# Nanobody mutants against a bacterial thioesterase domain-containing protein

Target sequence: MAPGTLIENLGIEIVEIRDDALVGRMPVDHRSVQPAGVLHGGASVALAETLASWAGYLAVDRERFHVVGMEINANHLRPISSGWVIGTVTAINVGRRVHVWEIRIADEAGRLVCVSRCTLAVIEQRSTYATPDARA

Starting nanobody, numbered sequentially along the chain: EVQLVESGGGLVQPGGSLTLSCAASGFTLSTYAMAWYRQAPGKKRELVAFIFQNGYTNYMDSVKGRFTISRDNAKNSVYLQMNSLRAEDTAVYYCAAISTGSFRSSWGQGTLVTVSS

This is the structural model for those sequences.
Amino acid sequence: MAPGTLIENLGIEIVEIRDDALVGRMPVDHRSVQPAGVLHGGASVALAETLASWAGYLAVDRERFHVVGMEINANHLRPISSGWVIGTVTAINVGRRVHVWEIRIADEAGRLVCVSRCTLAVIEQRSTYATPDARA
Amino acid sequence: EVQLVESGGGLVQPGGSLTLSCAASGFTLSTYAMAWYRQAPGKKRELVAFIFQNGYTNYMDSVKGRFTISRDNAKNSVYLQMNSLRAEDTAVYYCAAISTGSFRSSWGQGTLVTVSS
């Protein structure tokens, strides 16, 4: 359920959920490369933001809260021109009002392509703008 | 007590279909992300399909277009519709409820799917 979204357009998928991490991947192809044929750094950041947002969404009581991105930073450490990148998001701090997530993005051989931190704000849901759950 | 009970497994010929069901008790399913995993003999358990509370879904590449995960919050149940089954889909299938913070999962006992002529 993500037609017409950046997630679908970039081919981002969840591939594993571990006790302390969420793992996703993104193909390196014509959708995600920059003009020199290597993965666009911004595409790596989109993967990192997506994983952090998913981790934050799973970490809160969604009837009472949602998460929004506040800041993301990234260091691009290695080029890649084909295959897949695999991102692993882990918690640095999961607080009541602020989450900090670390995302490590590697190639299929495990070599580090990008490291990122993403800060999320935890926002209380208000019933006026919330779409009712099917349970309601 | 949190419980997940899978059902619907069985023996089926290649090209056939099965619907797996996962009934939850002891918690409200709609507040959890839900997944189906499978484990074939001699292989590690792998994520097959995932559905967020709000309906976003994710599938492993080899099942895309053939499998559909869905949830029915009124029945506190999750389903996996499996079409065009292949021999490589043979595995024990597990339903999981995913909580976060520690990413801990609650698991069922599994249901066996065998695809064989």

All structures and outcomes are computed rather than measured, with each effect judged by comparing predicted interfaces.

## 1. F52V/Y56Q

In the starting nanobody, the initial lead, F52 of CDR2 rests against target I14, W54, Y57 and L58, while Y56 meets target M1, I7 and W54. Predicted binding is far weaker after the swaps. No reliable binding orientation emerges, possibly because the pair removes too much aromatic surface from a hydrophobic patch.

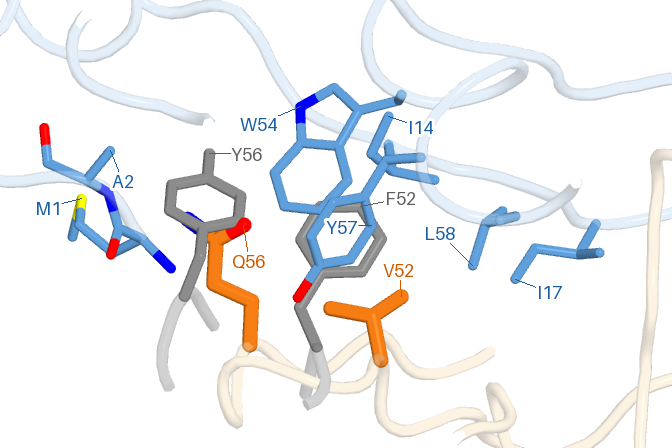
F52V/Y56Q near target I14, W54, Y57 and L58, with old side chains gray, new ones orange and target residues blue. The close-ups each come from a single predicted structure, whose polar contacts are dashed; the discussion ignores those that don't recur across predictions.

## 2. S30Q/F103Q

S30 in CDR1 has no persistent partner, whereas F103 in CDR3 lies among target I17, D19, D20, A21, A55 and W101. Predicted binding is essentially unchanged, and the mutant is not kept. Neither glutamine holds a contact, and the nanobody shifts, separating its L47 from target V15. The altered orientation may compensate for the missing ring.

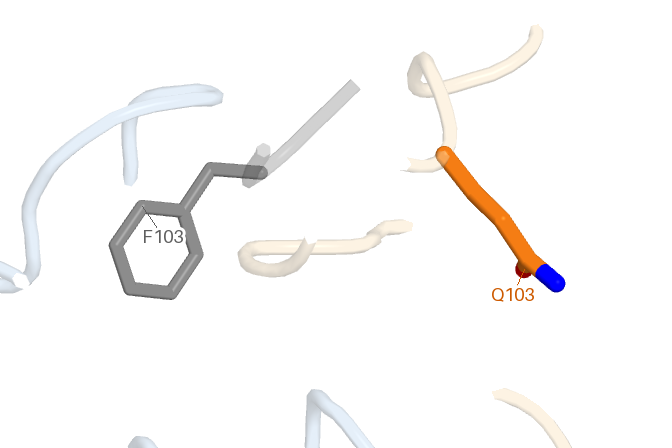
F103Q, with the old nanobody overlaid on the new pose and no target residue near enough to draw.

## 3. Y56G/F103L

Glycine replaces the tyrosine facing target M1, I7 and W54, and leucine replaces the phenylalanine beside target A55 and W101. The mutant underperforms in silico. Its placement is uncertain, so reduced packing at either site is only a plausible explanation.

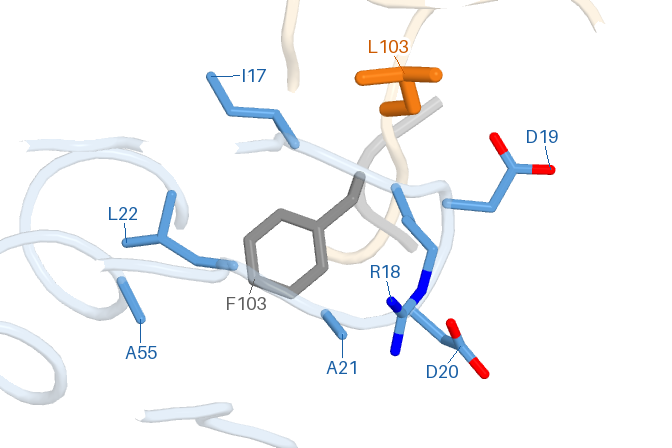
F103L near target I17, D19, A21 and A55.

## 4. T31N/A33G

In CDR1, T31 hydrogen-bonds through its backbone to target R62 and lies against E63, while A33 grazes target L58 and R62. The swaps are predicted to be harmless but are not retained. N31 hydrogen-bonds to target E63, and nanobody T100 and G101 reach target V60 and A59. Loss of the contact between nanobody L47 and target V15 may offset these gains.

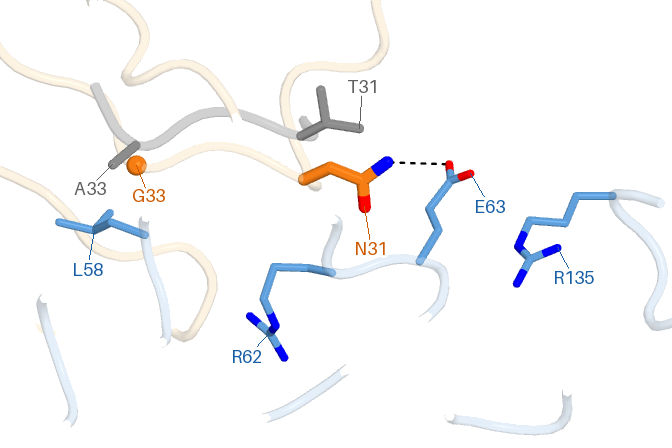
T31N/A33G beside target L58, R62 and E63.

## 5. S30W/Y56W

Tryptophans replace the unengaged S30 and Y56, which contacts target M1, I7 and W54. Predicted binding stays level, leaving the starting design as the current lead. W30 only brushes target E63, W56 keeps just M1, and nanobody T100 gains target V60. The larger rings appear to add little useful packing.

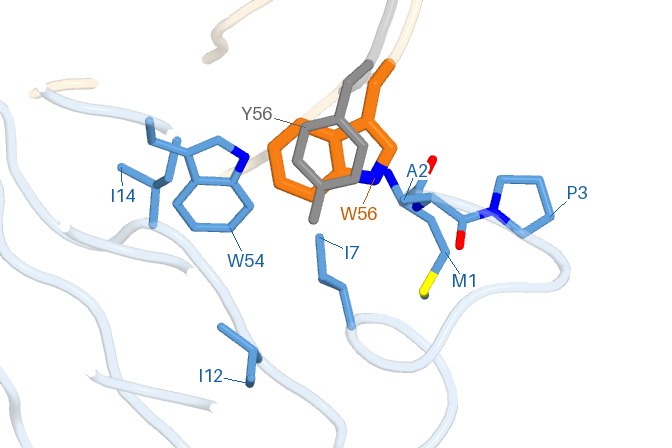
Y56W near target M1, I7 and W54.

## 6. T100P/S105R

Both swaps fall in CDR3, where T100 skims target L58 and V60 and S105 has no lasting contact. Predicted binding is improved, and this mutant becomes the current lead.

R105 forms a salt bridge with target D19, lies along I17 and hydrogen-bonds to its backbone. P100 remains marginal, while nanobody T57 gains a backbone hydrogen bond with target M1. Arginine's long, positively charged side chain suits an acid beside a hydrophobic residue and probably contributes, although proline may also help by stiffening the loop.

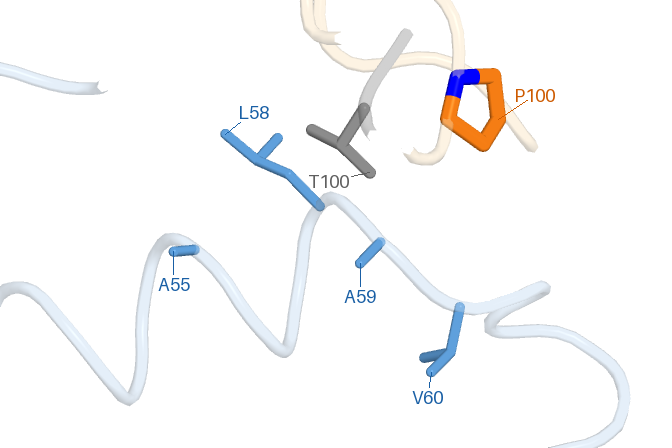
T100P beside target L58, A59 and V60.

## 7. F52M/S102L

F52 covers target I14, W54, Y57 and L58, while S102 in CDR3 sits at the fringe of target R18, D19 and D20. The mutant roughly matches the current lead in silico and is set aside. M52 retains target W54 and Y57, L102 remains peripheral, and nanobody G101 gains a backbone hydrogen bond with target A59. Flexible, hydrophobic methionine seems a workable substitute for the ring.

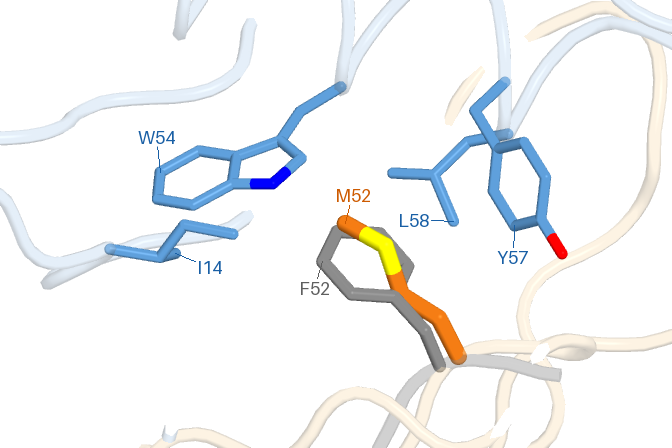
F52M among target I14, W54, Y57 and L58.

## 8. G101Y/S102Y

Tyrosines replace G101, whose backbone bonds to that of target L58, and S102, which lightly touches target R18 to D20. Together they are predicted to be harmful. Y101 meets target D61, Y102 meets V94, and nanobody P100 bonds to the target V60 backbone. These new contacts do not explain the decline, though the bulky rings may distort a loop that benefits from glycine's flexibility.

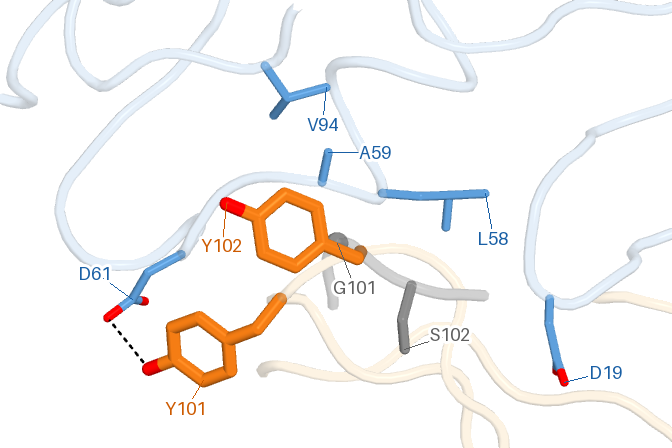
G101Y/S102Y near target L58, D61 and V94.

## 9. F52I/Y56N

In the current lead, F52 spans target I14, W54, Y57 and L58, and Y56 rests on target M1 and A2. With both replaced, predicted binding is weaker. I52 keeps target W54 and Y57, N56 touches W54, and the bond from nanobody T57 to target M1 disappears. New contacts from nanobody L47, F50 and Q53 apparently fail to make up for the lost packing.

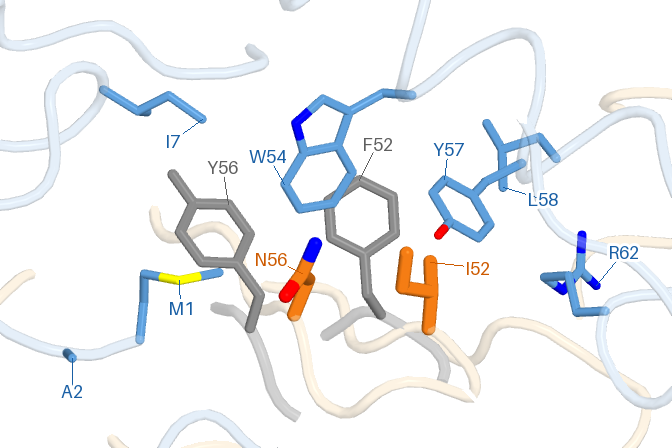
F52I/Y56N near target M1, W54, Y57 and L58.

## 10. Y56G/R105S

This mutant removes the ring against target M1 and A2 and reverts the arginine that engages target I17 and D19. It underperforms the current lead in silico. G56 has no stable partner and S105 merely grazes target D19, so lost packing and the missing salt bridge may both contribute.

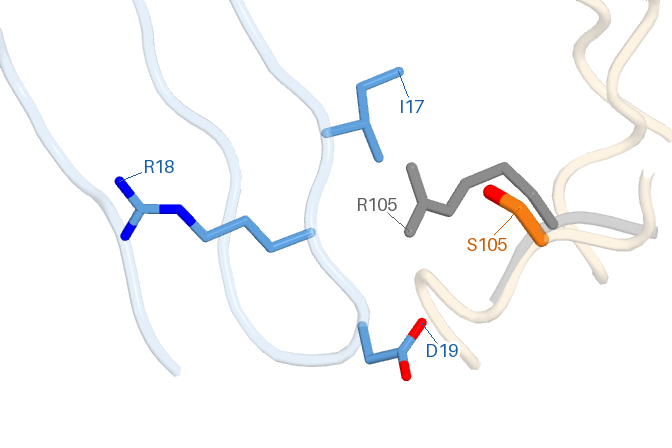
R105S beside target I17, R18 and D19.

## 11. N58W/G101Y

N58 in CDR2 lies against target E13 and I14 and hydrogen-bonds to the I14 backbone, while G101 bonds to the target L58 backbone. Enlarging both sharply reduces predicted binding. The nanobody finds no dependable position, perhaps because tryptophan crowds the target strand, tyrosine disturbs CDR3, or both.

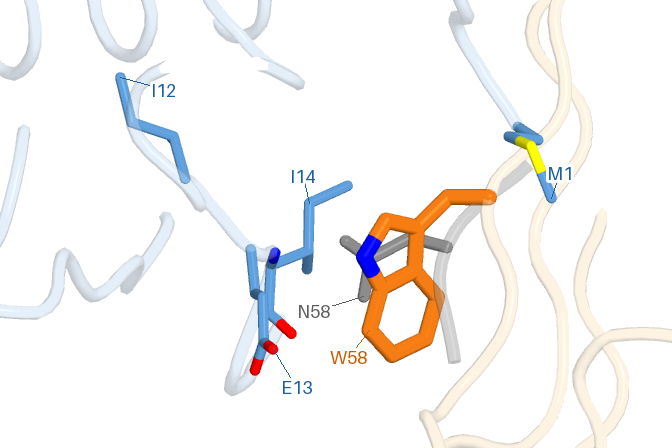
N58W near target M1, E13 and I14.

## 12. T31N/N58F

T31 now only brushes target E63, while N58 contacts target E13 and I14, including the I14 backbone. The mutant outperforms the current lead in silico, and both swaps are carried forward.

N31 hydrogen-bonds to target D61 and the R62 backbone. F58 gives up the hydrogen bond but packs across target M1, E13, I14 and W54. Since T31N brought no gain alongside A33G, broader hydrophobic coverage by F58 is the likelier cause, although neither swap is tested alone.

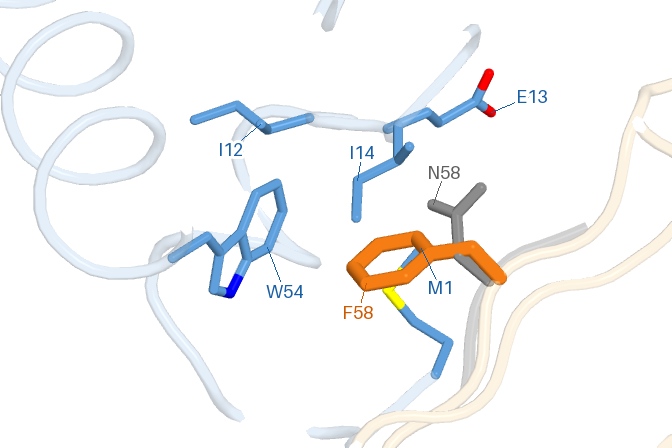
N58F among target M1, E13, I14 and W54.

## 13. F50W/F103L

F50 in CDR2 sits against target I14, I17 and L58, and F103 nestles among target D19 to L22, A55, L58 and W101. The pair of swaps is predicted to be very harmful. No well-defined complex results, which suggests that tryptophan overfills one site, leucine fits the other poorly, or both.

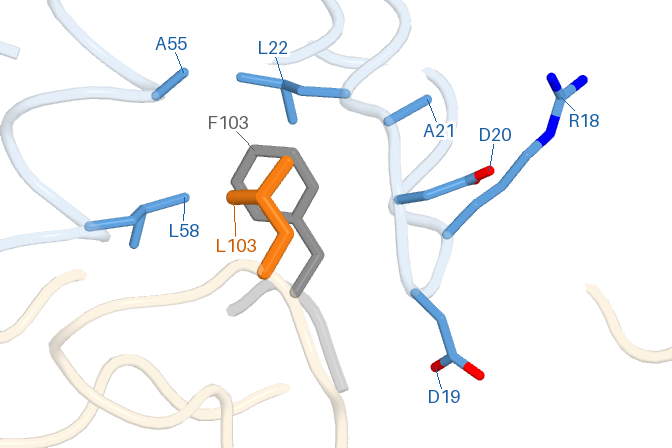
F103L near target D19, L22, A55 and L58.

## 14. L29F/T57A

L29 in CDR1 makes no sustained contact, and T57 in CDR2 hydrogen-bonds to the target M1 backbone. Predicted binding is stronger, making this mutant the current lead. Neither F29 nor A57 consistently touches the target, so the contacts do not explain the gain. An indirect effect on loop shape is possible.

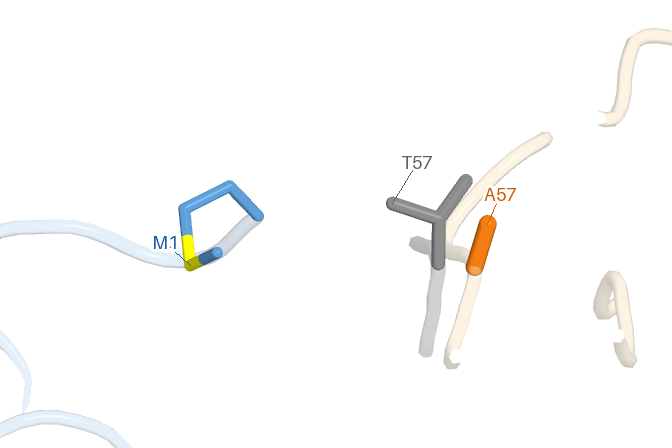
T57A beside target M1.

## 15. N54G/Y56G

Glycines replace N54, a CDR2 residue without a regular partner, and Y56, which leans on target M1 and A2. Predicted binding is reduced. G54 and G56 only skim target Y57 and M1, respectively, although nanobody A57 gains a backbone hydrogen bond with target M1. The missing ring and a floppier loop are both plausible costs.

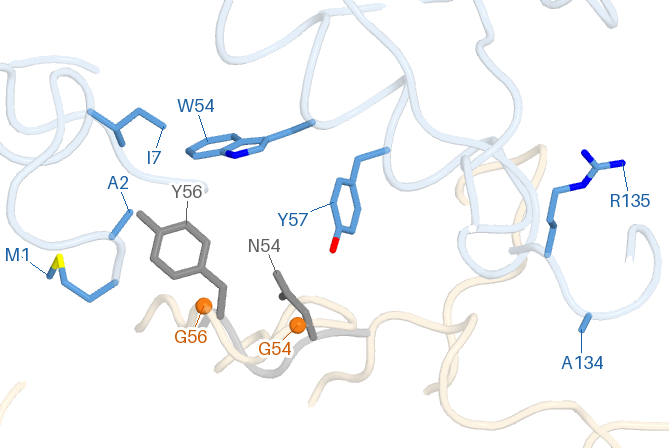
N54G/Y56G near target M1, A2, W54 and Y57.

## 16. N31T/F103H

In the current lead, N31 lightly touches target D61, R62 and E63, while F103 occupies the site lined by target D19 to L22, A55, L58 and W101. The mutant underperforms by a wide margin in silico. H103 hydrogen-bonds to the target A55 backbone and keeps A55, L58 and W101, but loses D19 to L22. Because T31 stays peripheral, a poor fit of the smaller, more polar histidine is the likelier cause.

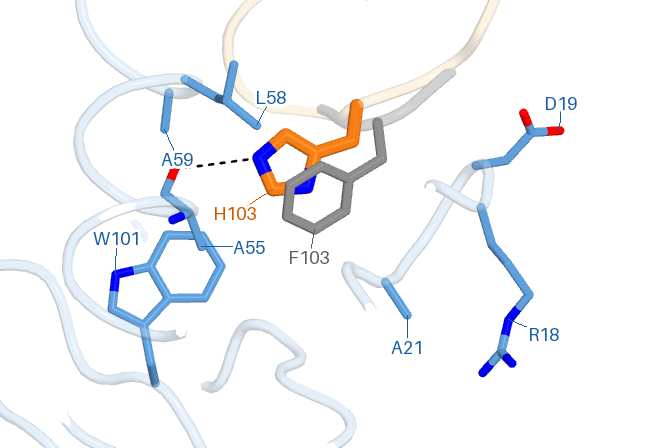
F103H near target A21, A55, L58 and W101.

## 17. Y56G/R105N

Y56 contacts target M1 and A2, while R105 lies along target I17 and R18, bonds to the I17 backbone and pairs with D19. Predicted binding is much weaker after the swaps. Both new residues make only glancing contacts, and nanobody F103 loses target L22. Short, neutral asparagine probably cannot replace arginine, though the missing tyrosine may share responsibility.

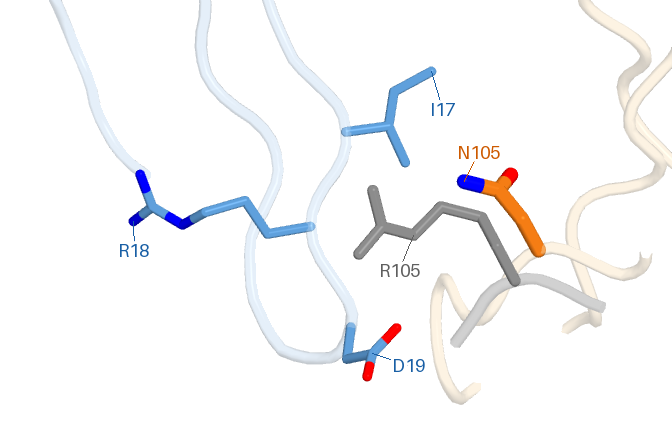
R105N beside target I17, R18 and D19.

## 18. Y56F/F58N

Y56, against target M1 and A2, loses its hydroxyl, and F58, against target E13, I14 and W54, reverts to asparagine. The combination is predicted to be harmful. F56 keeps its partners and adds target W54, whereas N58 regains the bond to the target I14 backbone but loses W54. Together with mutant 12, this suggests that aromatic packing at nanobody position 58 is worth more than the hydrogen bond.

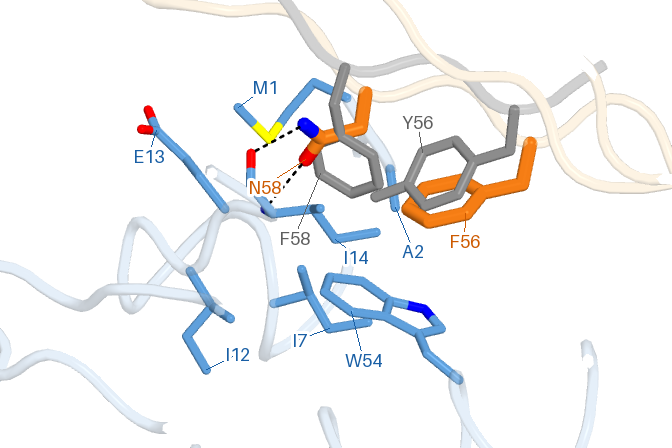
Y56F/F58N near target M1, A2, E13, I14 and W54.

## Final design and interface preferences

The best design is mutant 14, which carries L29F/T31N/T57A/N58F/T100P/S105R. It far outperforms the starting nanobody in silico, and its interface is predicted with moderate confidence.

Final sequence: EVQLVESGGGLVQPGGSLTLSCAASGFTFSNYAMAWYRQAPGKKRELVAFIFQNGYAFYMDSVKGRFTISRDNAKNSVYLQMNSLRAEDTAVYYCAAISPGSFRRSWGQGTLVTVSS

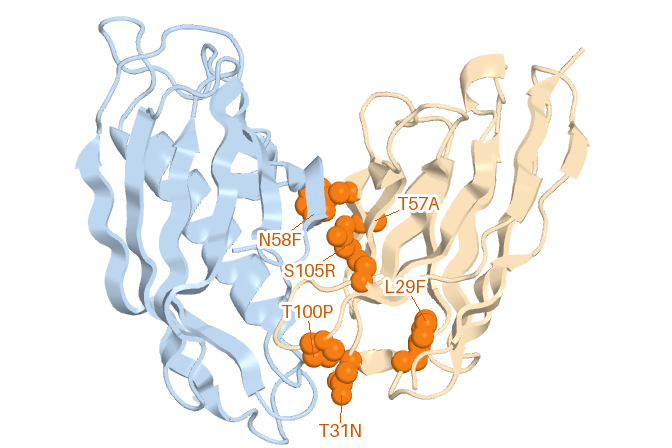
The final complex, with the target pale blue, the nanobody pale orange and side chains that differ from the start as orange spheres.

The predictions favor a hydrophobic, largely aromatic CDR2. Nanobody F50, F52 and F58 together cover target strand residues I14 and I17 and helix residues W54, Y57 and L58, while a ring at nanobody position 56 meets the target's N-terminus. Methionine appears tolerable at position 52, as does tryptophan at 56.

In CDR3, they favor phenylalanine at 103, between the target's D19 to L22 segment and its A55, L58 and W101, and arginine at 105, which pairs with target D19 and bonds to the I17 backbone. The one tolerated replacement of F103, glutamine, comes with a shifted pose.

Choices to avoid in the nanobody are glycine or small polar residues at 56, valine or isoleucine at 52, leucine or histidine at 103, short neutral residues at 105, tryptophan at 50 or 58, and tyrosine at 101. Each preference is inferred from paired swaps, so the contribution of any single residue remains uncertain.